Side-chain substitutions in a minibinder for a Novosphingobium ferredoxin

The site on this (2Fe-2S) ferredoxin from Novosphingobium poses a mixed chemical problem. Its strands expose aliphatic side chains beside charged ones, and the surrounding loops offer backbone groups that need water or a hydrogen-bonding partner. A binder, here a two-helix design of 65 residues, must cover the nonpolar surface while accommodating these polar neighbours.

Target sequence: MSSQHRPLRNVSAKWDEVLLVCRKCSRKVHGGFGKDGDKRLEKALKSALKSQGRYKVVPVSCLDICPKNAVCLVQASAPSTVHLVPPGTPMEEIVGRLAPLPEKARVRRGKAPRQQAPDSSALPSG

Starting binder: MEEVKVMKKQLDKLRKVYREFLEVIDKEKRENPEDIEAIEFLIEEAELFERGYLELKREIERRES

The two are predicted to dock like this:
């Protein structure tokens, strides 16, 4: 019985991963992605990834790495790697570089030791 | 030691990205408060991001010792 829904909601809201795309870099290169090279990276990614999983593409304004001809992309579950994506890069190549989709990491919270709270002063808001 | 300087710049940028991500979560809570599963997913994702940030920070400290 797969039709347990409410009239006010759609059950398709969940995602498998978050991709963070620097909006500033994306505007500077002014397109360069997609089949015709006329799309910004965030739009091209949304289209390319619809059939591969549920990705939330989030534009962010603070990456300000200012690469000369590339857009900065961060996979939220594996942020230690910042991807620099030049215009013209095929979407297949970008998708192939992403780390595997995480399983529900919330389940792992029960095995975490009594670690110190993260350094909250490292969070912005100064 | 030039590697460490690059890693420190990366760490600083990730801190700013994290704040932007938290603001996205707050916006989702305001705009779609009834989508509990989506909000919980974003919070879990932010915890993974924070863990990756702290791992990078510890690696920087290890290399500086």
């Amino acid at each position: 019985m797969s039709s347990q829904h409410r009239p006010l909601r759609n059950v398709s809201a969940k995602w498998d991963e978050v991709l963070l795309v620097c909006r500033k870099c994306s505007r500077k290169v002014h397109g360069g992605f997609g089949k015709d090279g006329d799309k910004r990276l965030e739009k091209a990614l949304k289209s390319a990834l619809k059939s591969q999983g549920r990705y939330k593409v989030v534009p962010v304004s603070c990456l300000d790495i200012c690469p000369k001809n590339a857009v900065c992309l961060v996979q939220a579950s594996a942020p230690s790697t910042v991807h620099l994506v030049p215009p013209g890069t095929p979407m297949e190549e970008i998708v192939g570089r992403l780390a595997p989709l995480p399983e529900k990491a919330r389940v792992r919270r029960g095995k975490a030791p009594r670690q110190q709270a993260p350094d909250s002063s490292a969070l912005p808001s100064g | 030691m030039e590697e460490v300087k690059v890693m420190k710049k990366q760490l600083d940028k990730l801190r700013k990205v994290y704040r932007e991500f938290l603001e996205v979560i707050d916006k989702e809570k305001r705009e779609n408060p009834e989508d509990i599963e989506a909000i919980e997913f974003l919070i879990e994702e932010a915890e993974l991001f924070e863990r990756g940030y702290l791992e990078l920070k510890r690696e920087i400290e290890r290399r500086e010792s």

None of these binders has been made or assayed, and all structures and outcomes are computed. Each round modifies the running best, initially the starting binder, and is judged against it.

Round 1. F41M/E45Q alters binder helix 2, where Phe41 lies across target Trp15 to Val18, and Glu45 touches target Val18 and Ala76 near the like-charged Glu17. The predicted change in binding is a decrease. The variant cannot be placed reliably, and neither substitution can be blamed individually.

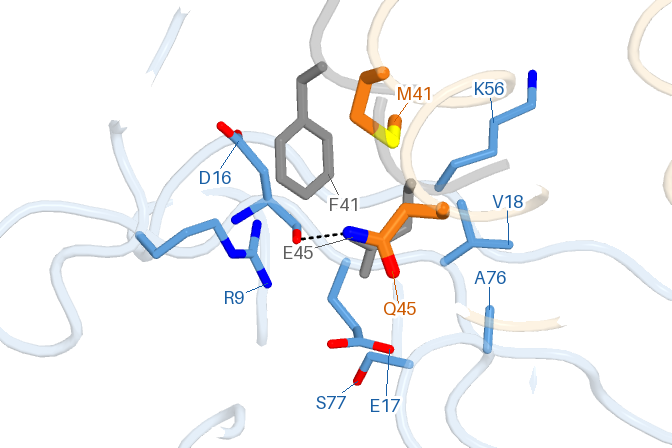
F41M/E45Q near target Asp16, Glu17, Val18 and Ala76, with old side chains gray, new ones orange and target residues blue. Throughout, dashed lines are the polar contacts of just the one model drawn; the text follows the consensus of the predictions, so the two can differ.

Round 2. K13R/D35N changes Lys13, which rests against target Ile65 from helix 1, and Asp35, a loop residue with no lasting contact. The takeaway is that predicted binding deteriorates. Arg13 adds a hydrogen bond to the target's Leu63 backbone and Asn35 grazes its Asn10, but binder Phe21 loses target Leu20, which may offset these gains.

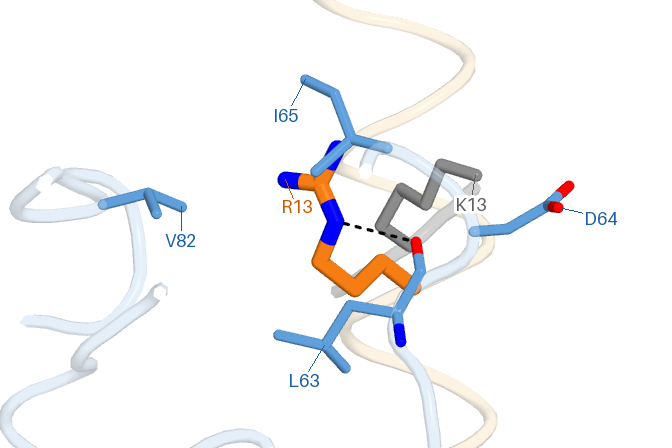
K13R beside target Leu63, Asp64 and Ile65.

Round 3. D35N/E45Q neutralizes two binder carboxylates, one unengaged and the other against target Val18 and Ala76. Taken as a pair, the substitutions appear to disfavor predicted binding strongly. No dependable bound structure emerges to explain why.

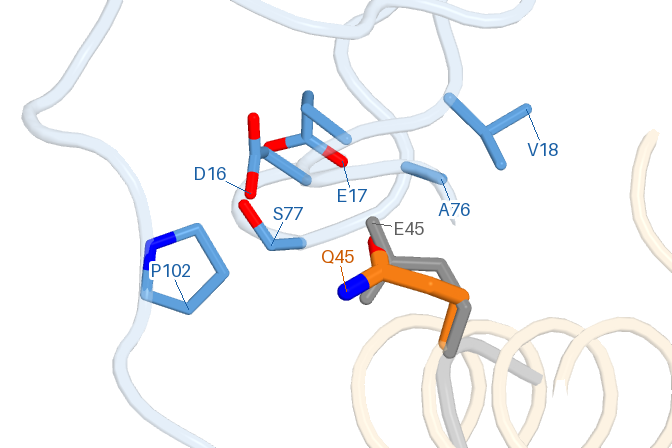
E45Q, overlaid on the earlier design's pose, near target Glu17, Val18 and Ala76.

Round 4. K13R alone replaces the lysine beside target Ile65. The variant probably binds worse, according to the prediction. Arg13 keeps that contact, but the binder shifts and its Tyr18 loses target Leu123. Since charge is conserved, the bulkier guanidinium may be responsible.

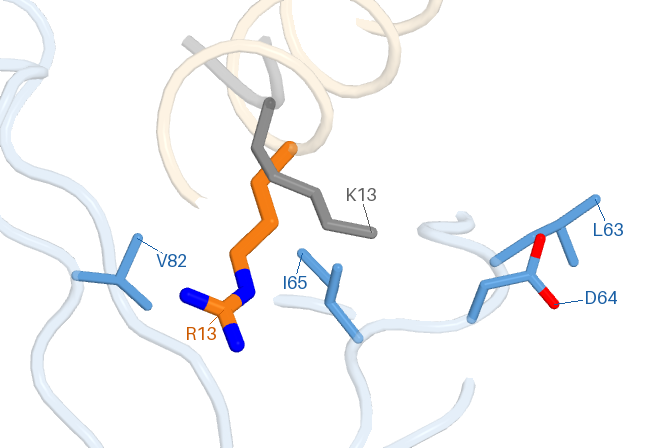
K13R with target Leu63, Ile65 and Val82.

Round 5. D35N alone changes the loop aspartate, which has no regular target partner. The computed verdict is an impaired binder. Its placement is uncertain, so contacts offer no explanation. The loss is smaller than in round 3, suggesting that E45Q adds a cost in that pairing.

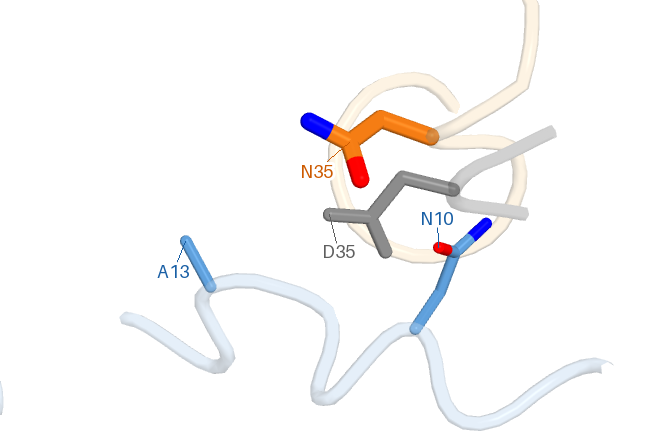
D35N near target Asn10 and Ala13.

Round 6. K13L puts a branched hydrocarbon where lysine meets target Ile65. Computed binding is much weaker, and no orientation is trustworthy. With arginine also disfavored, the position may need both positive charge and a slender chain, plausibly because target Asp64 lies nearby.

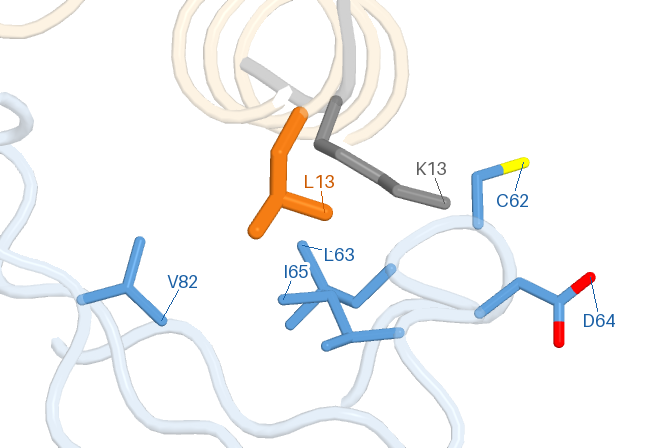
K13L, overlaid on the earlier design's pose, beside target Leu63, Asp64 and Ile65.

Round 7. E37P replaces a glutamate near the start of helix 2 that makes no persistent contact. The predicted change is an increase in binding, and this variant becomes the running best. Pro37 meets target Val11 and Ala13, while binder Ala38 gains target Lys14 and binder Lys13 gains target Asp64. Proline suits a helix's first turn and may steady it while offering the target loop a nonpolar ring.

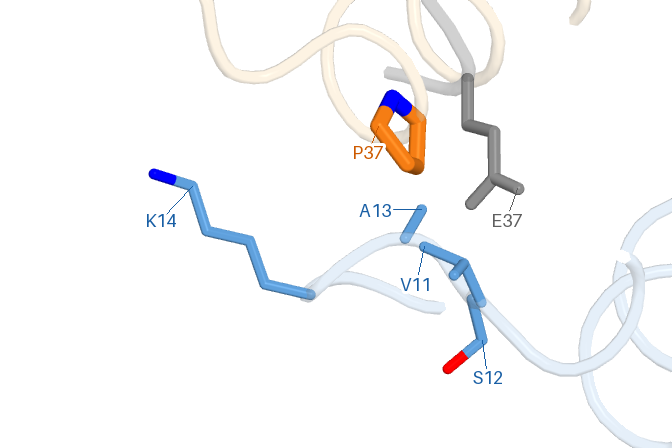
E37P beside target Val11, Ala13 and Lys14.

Round 8. F21L shrinks a helix 1 residue that covers target Val18 and Leu20. The takeaway is that predicted binding holds about steady, and Phe21 stays. Leu21 only brushes target Ala76, and the binder moves, parting its Val24 from target Val58. These reduced contacts do not explain the tolerance.

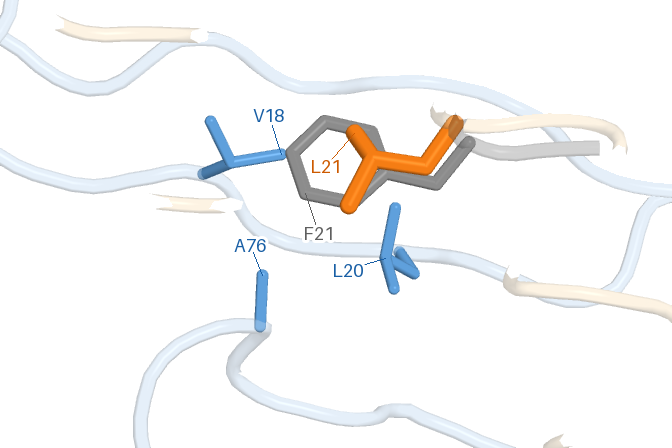
F21L with target Val18, Leu20 and Ala76.

Round 9. E20S/F49A shortens Glu20, which touches target Val60 and hydrogen-bonds to Ser61, and Phe49, which covers target Leu20, Ala76 and Pro79. Taken together, they appear to disfavor modelled binding heavily. The binder shifts, and of these partners Ser20 keeps only Val60 and Ala49 only Pro79. Lost hydrogen bonds, lost nonpolar burial or both could be the cause.

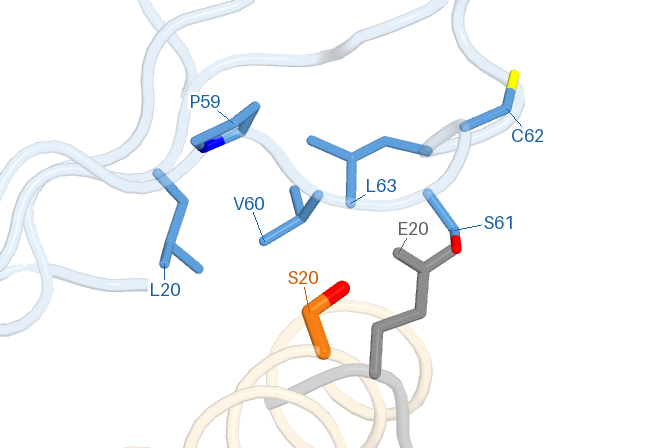
E20S near target Val60, Ser61 and Cys62.

Round 10. E45S truncates the glutamate near target Glu17, which now touches target Val18, Ala76 and Ser77 and hydrogen-bonds to the Ser77 backbone. The variant is expected to bind far worse. Its geometry is unresolved, but any relief of charge repulsion apparently fails to compensate for serine's short reach.

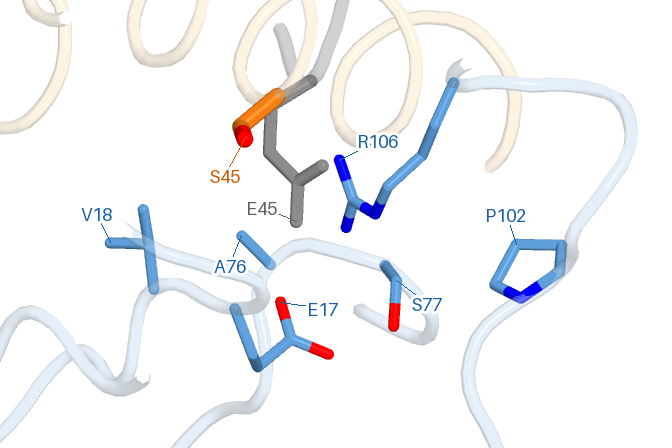
E45S among target Glu17, Val18, Ala76 and Ser77.

Round 11. F49Y adds a hydroxyl to the ring seated on target Leu20, Ala76 and Pro79. The predicted verdict is a severely impaired binder. No reliable arrangement is found, though this nonpolar patch might leave the hydroxyl without room or a partner.

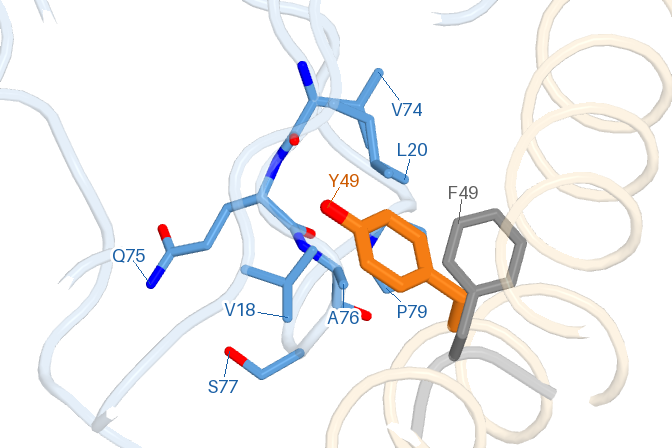
F49Y, overlaid on the earlier design's pose, near target Leu20, Ala76 and Pro79.

Round 12. E44H/F49W replaces Glu44, now salt-bridged to target Arg108, and enlarges the ring over target Leu20, Ala76 and Pro79. The computation gives much weaker binding, with no well-defined complex. Crowding at position 49 would agree with round 11, but removing the salt bridge could also matter.

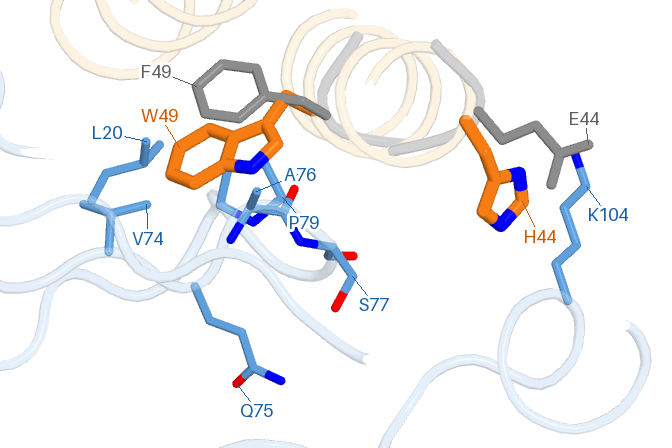
E44H/F49W, overlaid on the earlier design's pose, with target Leu20, Ala76, Pro79 and Lys104.

Round 13. Q10Y/D26E alters helix 1, where Gln10 hydrogen-bonds to the target's Ser80 backbone and Asp26 has no stable partner. The predicted change is an increase in binding, and both substitutions join the running best. Tyr10 lies against target Ile65, Ser80 and Val82 and hydrogen-bonds to the Pro79 backbone, while Glu26 remains unengaged. Elsewhere, contacts form with target Pro113, Leu123 and Pro124, although binder Val17 and Glu20 lose some packing. Tyrosine's added burial is the likelier cause, but it is not tested separately.

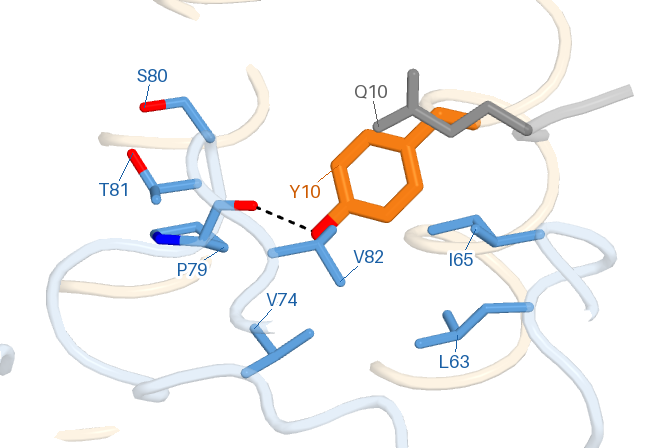
Q10Y among target Ile65, Pro79, Ser80 and Val82.

Round 14. E45Q converts to an amide the carboxylate that sits near target Glu17 and engages target Val18, Ala76 and Ser77. The takeaway is that predicted binding improves, and the substitution is carried forward. Gln45 retains only Val18, while binder Pro37 regains target Val11. Glutamine plausibly removes repulsion while keeping the length that serine lacks. Its presence in the losses of rounds 1 and 3 suggests that the benefit depends on the surrounding sequence.

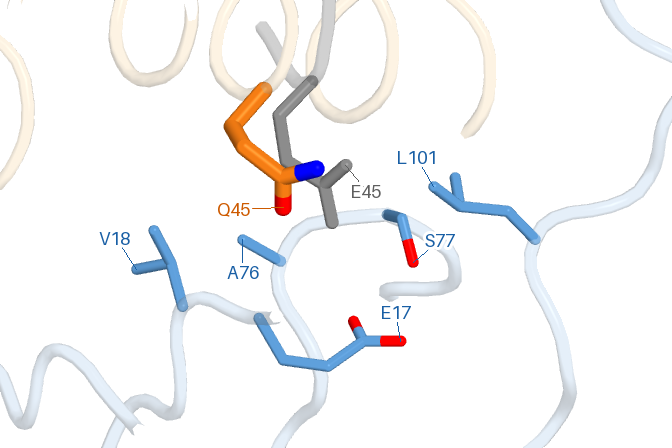
E45Q beside target Glu17, Val18 and Ser77.

Round 15. F41W enlarges the ring spanning target Ala13 and Trp15 to Val18. Taken on its own, it appears to disfavor predicted binding strongly. Trp41 gains a hydrogen bond to the target's Asp16 backbone but loses Ala13. Binder Pro37 and Ala38 release target Val11 and Lys14, and binder Lys13 loses its salt bridge to target Asp64. The larger indole may lever these regions apart.

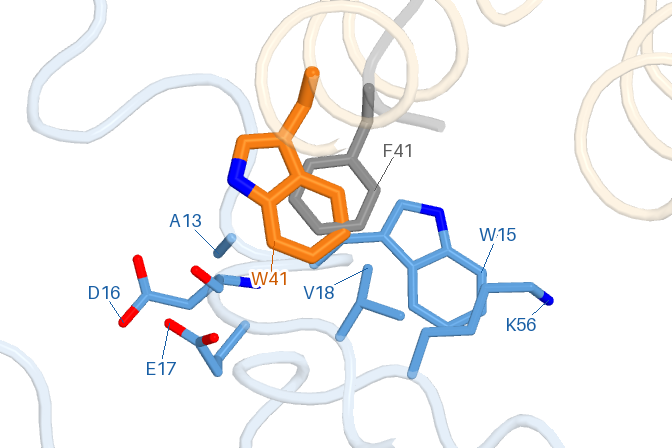
F41W with target Trp15, Asp16, Glu17 and Val18.

Round 16. R51V replaces a helix 2 arginine that only skims target Ala105. The variant is predicted to bind far worse. Val51 has no consistent contact, and so small an interface change hardly explains the result. Valine's poor helix propensity may contribute.

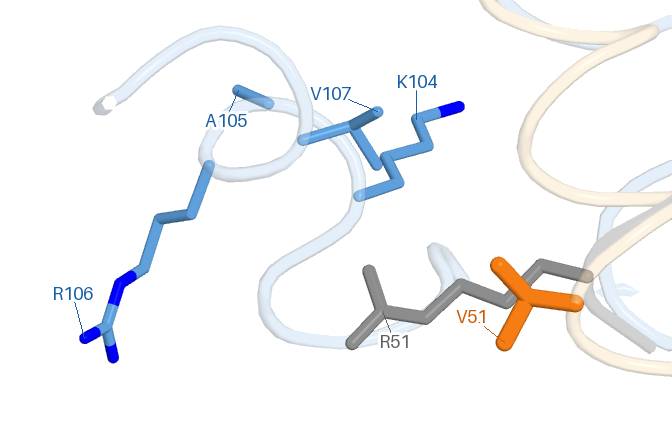
R51V near target Lys104, Ala105 and Arg106.

The best design overall is that of round 14, carrying Q10Y/D26E/E37P/E45Q. It is predicted to bind far better than the starting binder, through a confidently modelled interface.

Final binder: MEEVKVMKKYLDKLRKVYREFLEVIEKEKRENPEDIPAIEFLIEQAELFERGYLELKREIERRES

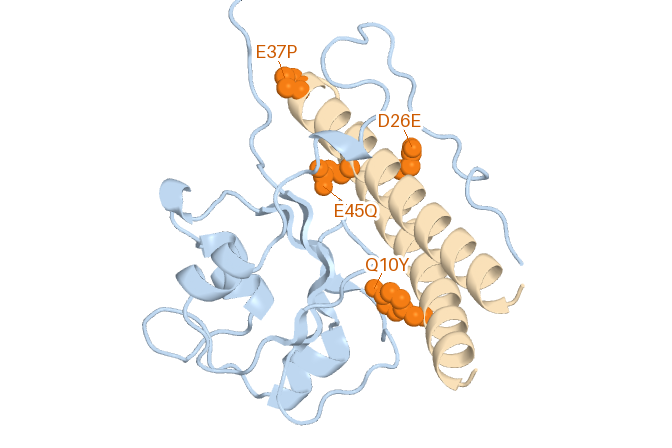
The final complex, with the target pale blue, the binder pale orange and side chains that differ from the start as orange spheres.

The predictions favor a nonpolar centre of closely matched size, with binder Phe41 along target Trp15 to Val18 and binder Phe49 over target Leu20, Ala76 and Pro79. Position 21 accepts phenylalanine or leucine. Around this centre they favor Pro37 against target Val11, Tyr10 (tested only with Glu26) against target Ile65 and Val82, and, in that background, neutral Gln45 near target Glu17. They also favor keeping binder Lys13 and Asp35, which in the final model form salt bridges with target Asp64 and Lys14 respectively, and probably Glu20, which hydrogen-bonds to target Ser61. They disfavor larger rings at binder positions 41 and 49, arginine or leucine at 13, asparagine at 35, serine at 45 and valine at 51.